# Minibinder substitutions against 4-oxalmesaconate hydratase

The target was 4-oxalmesaconate hydratase from the PVC group.

Target sequence: MPTALTIAAHHDDIEFLMAGTMILLKQRGWDLHYMDIADGCRGSTVTGREETARIRLNEARQAAESLGAVFHPPICPDMEIHYRTDLLQKVAAVVRQVQPSVILTHSPCDYMEDHENACRLAVGAAFAHGMPNLESDPPVGTYDDPVTVYHAQPVGNRQPTGELVVPHFYVNISDVIDQKQQALACHESQKVWLDQSQGMDSYLQTMRDGSAEVGRMSGQYSFAEGWRRREHWGFCGRDDDPLRDALADVIVPGKPRGEVEKG

Starting binder sequence: SEVLELLRSLIRGEVEDYQEFLKEFYPVMMRELRSASWEEKVRVFREFYRRAMAAKDEVPEPVVSVMYMMYRMLHKLIMMKPS

Predicted complex (target, then binder):
């Protein structure tokens, strides 16, 4: 049974950027695993850190359950996502426990530094999944099977230097956009305060508008998510593309991968 | 930048009511940034993040939470459709 592990920075990032693809994989019989690195503890002016983290944890767990995914708890407070050995060891434990064939994570370059750091942790843990001398926390044995890493679109679909990021392929999420929205709606505490500040349904509509923008980039889909496969060295075989293979019936190509065979 | 001036006021301890401050922040953010270029949105966002991270160990914990919520509002703005 193929297994995808999705690793993002903050509670709700997965639902904003990646959950449409996860729903489509679940429909095709994949096992799903869901992890947000940070605990959301700083997302309230009303409740203290511990209570806020508990509320946000429960919301994220419900979102994961709505996707049919196994929930993995966060490992650090908000604003403390850094590329540190202790966090890497904790992410490595999750990777080794799950033994995924696919990891879905953030763009390596993003306006949000927390997204870049979560990506670096996920990539580092993936690279080290078979390296016993990187000890995980808790201790978990290594595995040798390949892992293919895919990067979601950066926030705003642009590099920090302004260039549009064209994904390697677009996944048509039009038929599952309402299910993606239902998963995002589980983050009720965040929906309420954002809607109060920006207007009714702004939280959910922002996700739909972002998905529609990627849809327009595809040239044919109403709603889409975009993915770039990380280069294979240290992870998988050169031609391994299991996400693209699994979703072939709902994909159109974007930019060709940077690795182009010449003659 | 009005967004960065509000952040400065928060860090300097000039804010007495955090809920009212956040309600004030949103329309200021939208007025300054809604129709700003991508480059200007990113510049303000990155400078905001840099200042907030520099201050987080120097300010009371409730102020850190307010900075984080402002940060998340800016993040959502960048995800919104460009005008």
């Amino acid at each position: 049974m193929p297994t995808a592990l999705t690793i993002a920075a903050h509670h709700d990032d997965i639902e904003f950027l990646m959950a449409g693809t996860m729903i489509l994989l679940k429909q095709r019989g994949w096992d799903l695993h869901y992890m947000d690195i940070a605990d959301g503890c700083r997302g309230s002016t009303v409740t203290g850190r511990e209570e806020t983290a508990r509320i946000r944890l429960n919301e994220a767990r419900q979102a994961a359950e709505s996707l049919g995914a196994v929930f993995h708890p966060p490992i650090c407070p908000d604003m403390e996502i850094h590329y540190r050995t202790d966090l890497l060891q904790k992410v490595a434990a999750v990777v080794r426990q799950v033994q995924p064939s696919v990891i879905l994570t953030h763009s390596p370059c993003d306006y949000m530094e927390d997204h870049e750091n979560a990506c670096r942790l996920a990539v580092g843990a993936a690279f080290a999944h078979g390296m016993p001398n990187l000890e995980s926390d808790p201790p978990v044995g290594t595995y040798d099977d390949p892992v293919t890493v895919y990067h979601a679109q950066p926030v705003g679909n642009r590099q920090p230097t302004g260039e549009l990021v064209v994904p390697h392929f677009y996944v048509n999420i039009s038929d599952v956009i309402d299910q993606k929205q239902q998963a995002l709606a589980c983050h009720e505490s965040q929906k309420v305060w954002l809607d109060q500040s920006q207007g009714m349904d702004s939280y959910l509509q922002t996700m739909r508008d972002g998905s529609a923008e990627v849809g327009r980039m595809s040239g044919q889909y109403s709603f889409a998510e975009g993915w770039r496969r990380r280069e294979h060295w240290g992870f998988c075989g050169r031609d391994d593309d299991p996400l693209r293979d699994a979703l072939a019936d709902v994909i159109v190509p974007g930019k060709p991968r940077g690795e182009v065979e010449k003659g | 930048s009005e967004v960065l001036e509000l952040l400065r006021s928060l860090i300097r301890g000039e804010v007495e009511d955090y809920q009212e401050f956040l309600k004030e922040f949103y329309p200021v953010m939208m007025r300054e940034l809604r129709s700003a270029s991508w480059e200007e949105k990113v510049r303000v966002f990155r400078e905001f993040y840099r200042r907030a991270m520099a201050a987080k160990d120097e300010v009371p914990e409730p102020v850190v939470s307010v900075m984080y919520m402002m940060y998340r509002m800016l993040h959502k703005l960048i995800m919104m459709k460009p005008s």

All structures and effects on binding described here were computed predictions, not measurements.

## 1. V42S/R46E

On the binder's third helix, Val42 rested against target Tyr111 and Arg46 against target Pro160. Replacing both left predicted binding about the same, and the starting design remained the current lead.

Ser42 hydrogen-bonded to Tyr111, and Glu46 lay against the same residue. This patch appeared to tolerate polar side chains without rewarding them.

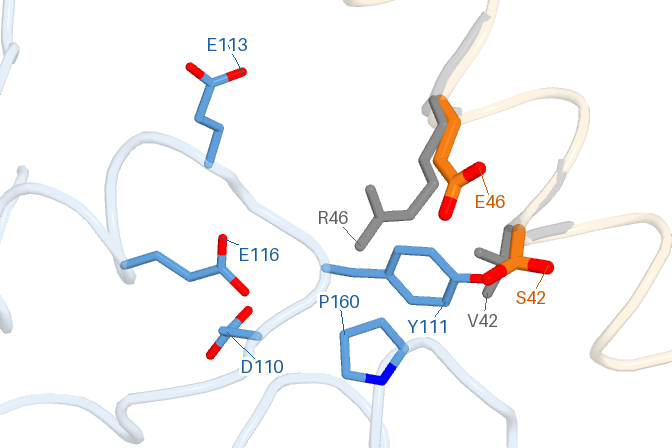
V42S and R46E near target Tyr111 and Pro160, with old side chains in gray, new ones in orange and target residues in blue. These views use one predicted model apiece and draw its polar contacts as dashes; the text goes by what most predictions agree on, which may be fewer bonds.

## 2. L22Y/Y26T

Both substitutions fell on helix 2, where binder Leu22 grazed target Thr45 and binder Tyr26 packed against target Gln198. The variant was computed to be neutral and was not kept.

Tyr22 reached target Trp193, while Thr26 sat against target Ser197. Adding one ring may have offset removing another, or this helix may have contributed little.

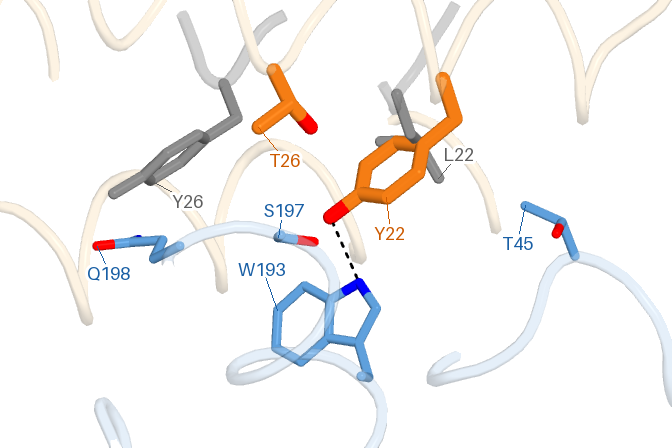
L22Y and Y26T beside target Thr45, Trp193, Ser197 and Gln198.

## 3. Q19N/Y68L

Binder Gln19 only brushed target Thr45 and Val46. Tyr68, on helix 4, lay among target Arg42, Gly43, Asp78 and Met79 and hydrogen-bonded to Asp78. Computed binding went down, and the lead was unchanged.

The variant could not be placed reliably on the target. Leucine has neither a flat ring nor a hydrogen-bond donor in its side chain, making Y68L the likelier cause, although it was not tested alone.

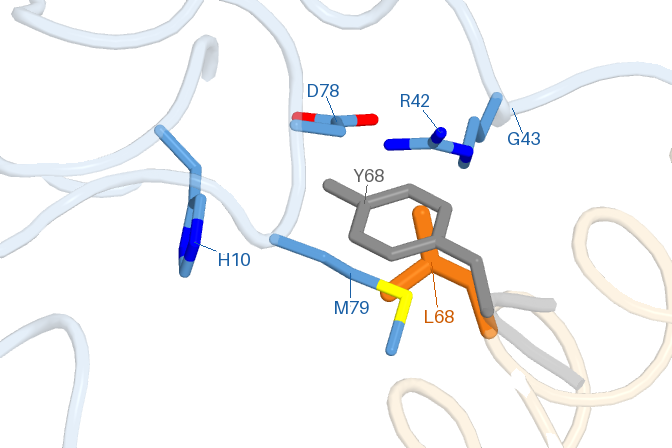
Y68L among target His10, Arg42, Gly43, Asp78 and Met79.

## 4. Y49W/Y71Q

Binder Tyr49 on helix 3 and Tyr71 on helix 4 each hydrogen-bonded to target Asp114, and they packed against target Glu113 and Met112, respectively. The result was a large predicted loss, so both tyrosines stayed.

No dependable binding arrangement emerged. Removing both hydroxyls and reshaping both side chains may have left Asp114 without a well-placed partner.

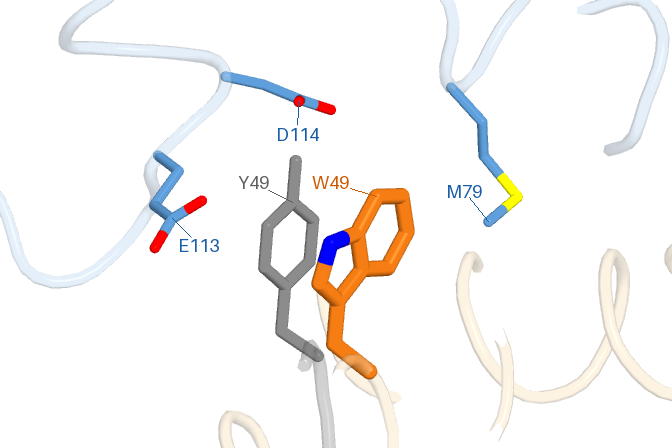
Y49W, overlaid on the lead's pose, with target Met79, Glu113 and Asp114.

## 5. R72M/M73Y

On helix 4, binder Arg72 formed a salt bridge with target Asp12, despite lying near the like-charged target Arg56. Binder Met73 leaned on target Trp193. This variant was predicted to bind more weakly and was dropped.

Its position on the target was uncertain. Methionine could not pair with Asp12, and a rigid tyrosine may have fitted Trp193 less well than the flexible residue it replaced.

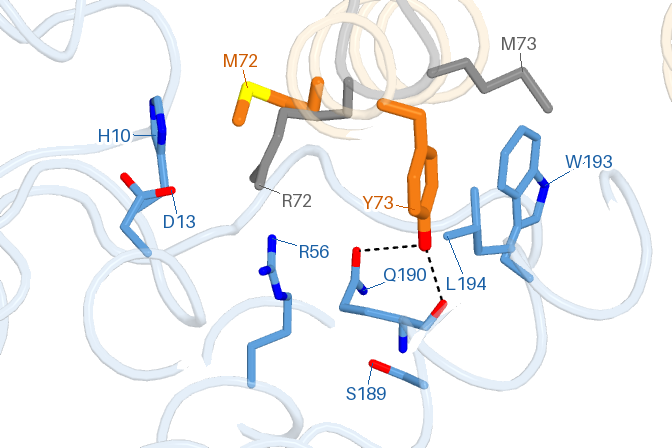
R72M and M73Y near target Asp13, Arg56, Gln190 and Trp193.

## 6. Y68W/H75D

Binder Tyr68 occupied the site formed by target Arg42, Gly43, Asp78 and Met79, while binder His75, two turns along, touched target Met112 and Val155. The pair was computed to be strongly favorable and became the current lead.

Trp68 kept the hydrogen bond to Asp78 and reached target His10 in place of Gly43. Asp75 hydrogen-bonded to target Tyr111 but sat near the like-charged target Asp13. The larger indole plausibly filled the site better while still offering a donor, though the two effects were not separated.

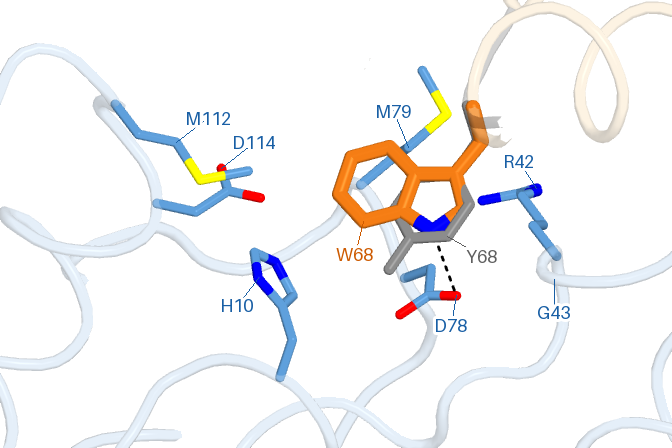
Y68W with target His10, Arg42, Asp78 and Met79.

## 7. F45W/M69T

Binder Phe45 on helix 3 packed against target Tyr111 and Met112. Binder Met69 on helix 4 spanned target Gly43, Ser44, Thr45 and Trp193. Computed binding fell sharply, and neither substitution was retained.

Trp45 kept the same partners, but Thr69 touched only Trp193, and binder Ser65 lost contact with target Arg42. Threonine was probably too short to reach the target loop, although crowding by Trp45 could also have contributed.

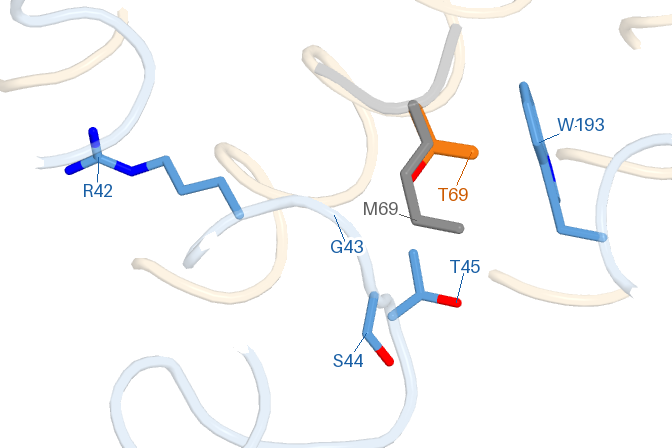
M69T between target Trp193 and the Arg42–Thr45 loop.

## 8. Y49F/E61R

Binder Tyr49 hydrogen-bonded to target Asp114, and binder Glu61 on helix 4 formed salt bridges with target Arg42 and Arg49. A large predicted loss followed, leaving the lead in place.

Phe49 still touched target Glu113 but had no hydroxyl for Asp114. Arg61 put a positive charge beside target Arg49. Either the missing hydrogen bond or the repulsion could have been responsible.

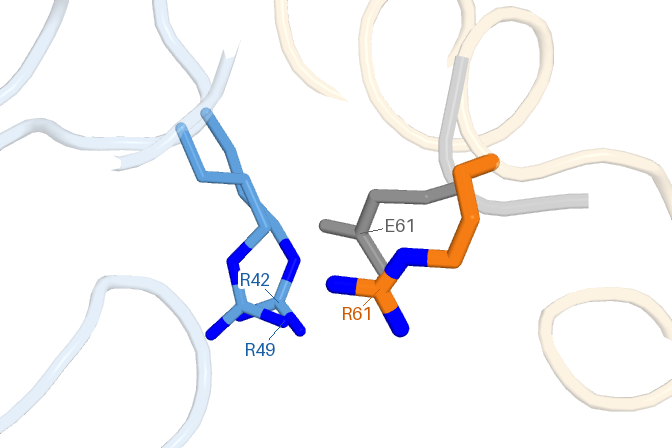
E61R facing target Arg42 and Arg49.

## 9. E61K/M80R

Binder Glu61 paired with target Arg42 and Arg49, whereas binder Met80, at the far end of helix 4, barely reached target Gln198 and Thr206. The variant was predicted to bind much more weakly and was set aside.

Lys61 held no stable contact, Arg80 lay against Thr206, and binder Lys76 lost its salt bridge to target Asp12. Together with variant 8, this suggested that a positive residue at 61 was poorly suited to the target's arginines.

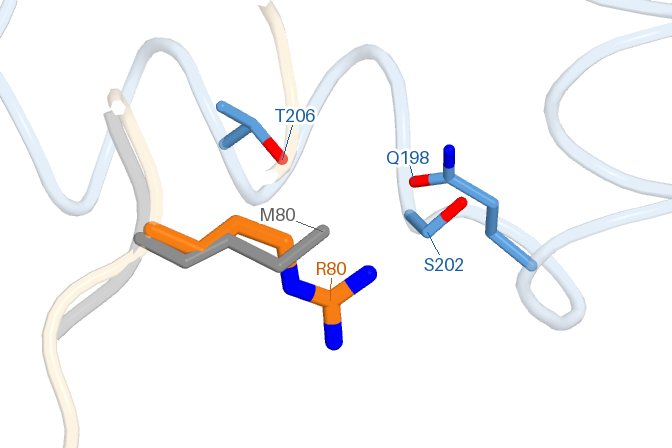
M80R near target Gln198, Ser202 and Thr206.

## 10. Y49V/K76N

Binder Tyr49 engaged target Glu113 and Asp114. Binder Lys76 on helix 4 formed a salt bridge with target Asp12 and lay along target Phe16 and Leu194. These substitutions were computed to be strongly unfavorable and were not carried forward.

Val49 made no lasting contact, Asn76 only skimmed the surface, and binder Arg46 lost its hydrogen bonds to the backbone of target Asp110 and Tyr111. Both replacements apparently lacked the reach and chemistry to engage the target's aspartates.

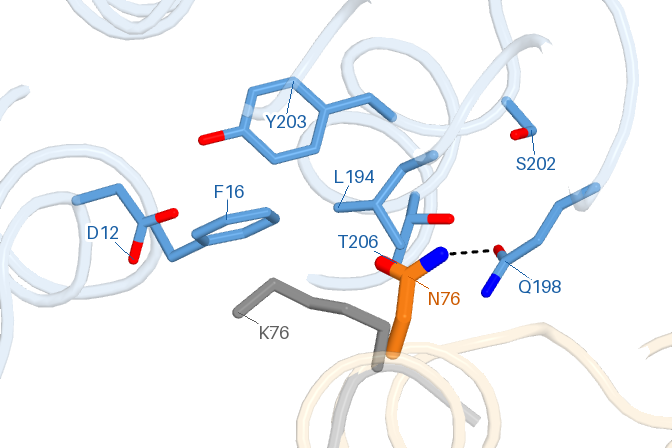
K76N with target Asp12, Phe16, Leu194 and Thr206.

## 11. M79R/K81Q

Near the binder's C-terminus, Met79 touched target Phe16, Val155 and Thr206, and loop residue Lys81 sat close to the like-charged target Arg216. Computed binding barely moved, so the lead stayed as it was.

Arg79 kept the Phe16 and Val155 contacts and added a salt bridge to target Asp13, while Gln81 had no steady partner. The cost of partly burying a charge may have cancelled the benefit of the new pairing.

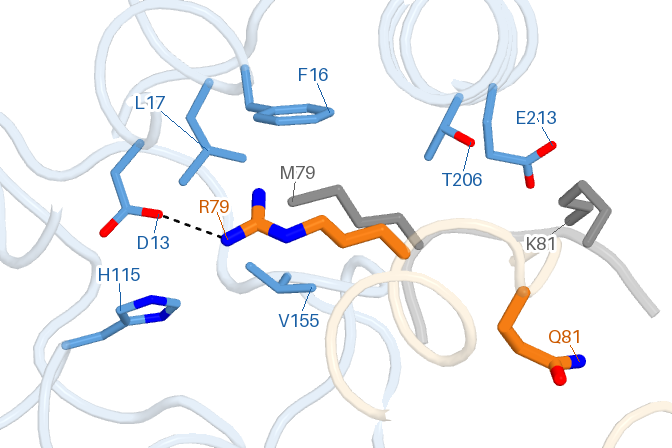
M79R and K81Q with target Asp13, Phe16, Val155 and Glu213.

## 12. V64Q/I78V

On helix 4, binder Val64 packed against target Arg42 and Met79, and binder Ile78 against target Tyr111 and Val155. The outcome was a predicted gain, and this variant became the current lead.

Gln64 hydrogen-bonded to Arg42, which no longer paired with binder Glu61, and Val78 made no persistent contact. Binder Ser65 gained a hydrogen bond to the backbone of target Ser44, and binder Lys76 a salt bridge to target Asp13. An amide probably suited the arginine better than valine had, but a contribution from I78V could not be excluded.

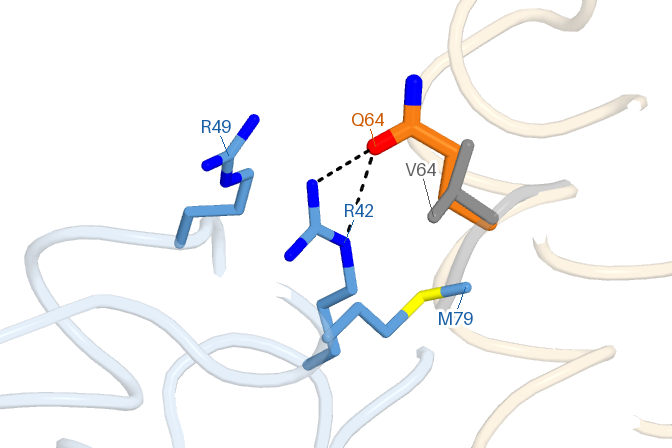
V64Q beside target Arg42, Arg49 and Met79.

## 13. V42F/K81R

Binder Val42 now only grazed target Tyr111 and Pro160, and binder Lys81 hydrogen-bonded to target Thr206. Computed binding went down steeply, and the lead was retained.

The binder shifted on the target. Phe42 packed against Tyr111, but binder Trp38 and Arg46 lost hydrogen bonds to the target backbone, and Arg81 approached target Arg216. Since serine had been tolerated at 42, the bulky ring may have displaced helix 3, with charge repulsion at 81 another possible cause.

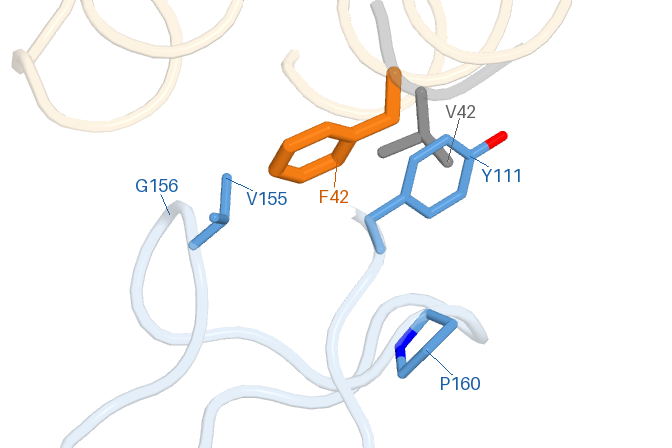
V42F near target Tyr111, Val155, Gly156 and Pro160.

## 14. W38Y/W68Y

Binder Trp38 on helix 3 covered target Tyr111, Gly156 and Arg158 and hydrogen-bonded to the backbone of target Gln159. Binder Trp68 sat among target His10, Arg42, Asp78 and Met79. Exchanging both for tyrosine gave a large predicted loss, so the tryptophans were kept.

Tyr38 touched only Arg158. Tyr68 still hydrogen-bonded to Asp78 but no longer reached His10. The smaller rings probably covered their sites less fully, consistent with variant 6.

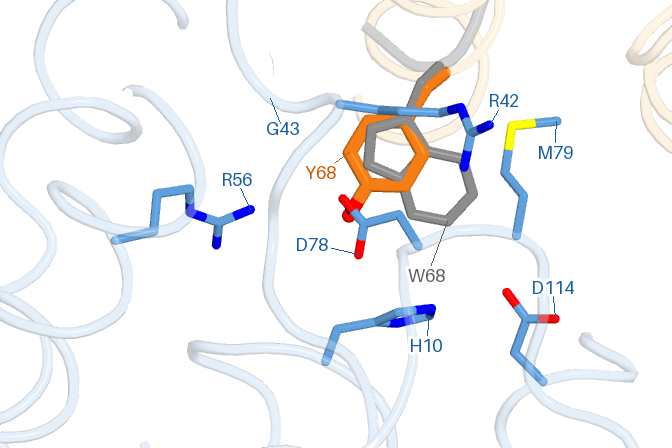
W68Y with target His10, Arg42, Gly43, Asp78 and Met79.

## 15. Y26G/D75H

Binder Tyr26 rested on target Gln198, while binder Asp75 hydrogen-bonded to target Tyr111 and touched target Met112. The variant was predicted to bind more tightly and became the current lead.

Gly26 hardly met the target, and the restored His75 packed against Met112. Binder Tyr18 and Met30 gained contacts with target Thr45 and Gln198, respectively, although binder Trp38 and Arg46 lost polar interactions. Removing the ring may have let helix 2 settle closer, but the contacts did not clearly explain the gain.

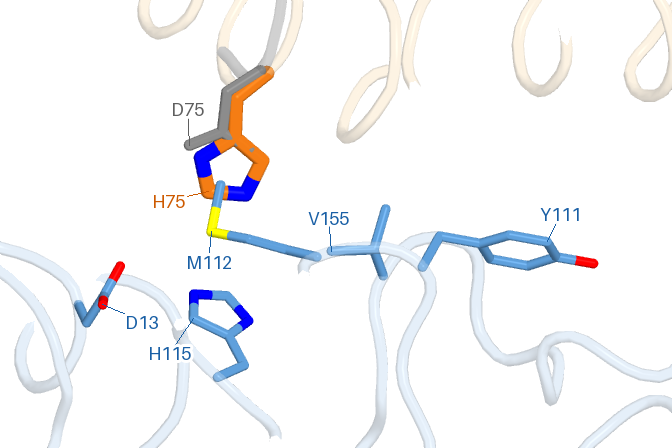
D75H near target Asp13, Tyr111, Met112 and Val155.

## Final design

Variant 15 was the best overall, carrying Y26G/V64Q/Y68W/I78V relative to the start. It had a confidently modelled interface and was predicted to bind much more tightly than the starting design.

Final binder sequence: SEVLELLRSLIRGEVEDYQEFLKEFGPVMMRELRSASWEEKVRVFREFYRRAMAAKDEVPEPVQSVMWMMYRMLHKLVMMKPS

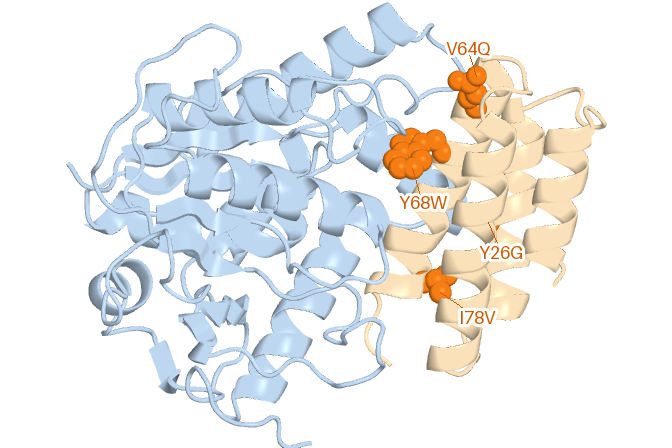
The final complex, with the target in pale blue, the binder in pale orange and side chains differing from the start as orange spheres.

## What the predictions favored

Binder helices 3 and 4 carried most of the interface. Because substitutions came in pairs, preferences at single positions remained inferences.

On helix 4, the predictions favored tryptophan at 68, reaching target His10 and donating a hydrogen bond to target Asp78. Target Arg42 and Arg49 were best matched by glutamine at 64 and an acid at 61. Long, positive side chains at 72 and 76 suited target Asp12 and Asp13, and flexible methionines at 69 and 73 suited target Trp193.

On helix 3, the predictions favored keeping tyrosine at 49 for target Asp114, along with binder Trp38, Phe45 and Tyr71 of the adjacent helix around target Tyr111 and Met112. Binder positions 22, 26, 46, 75, 78 and 79 appeared more tolerant.

The changes to avoid, each part of a predicted loss, were a positive charge at 61, a bulky ring at 42, arginine at 81, any tested replacement of Tyr49, and smaller side chains at 38, 68, 69 or 76.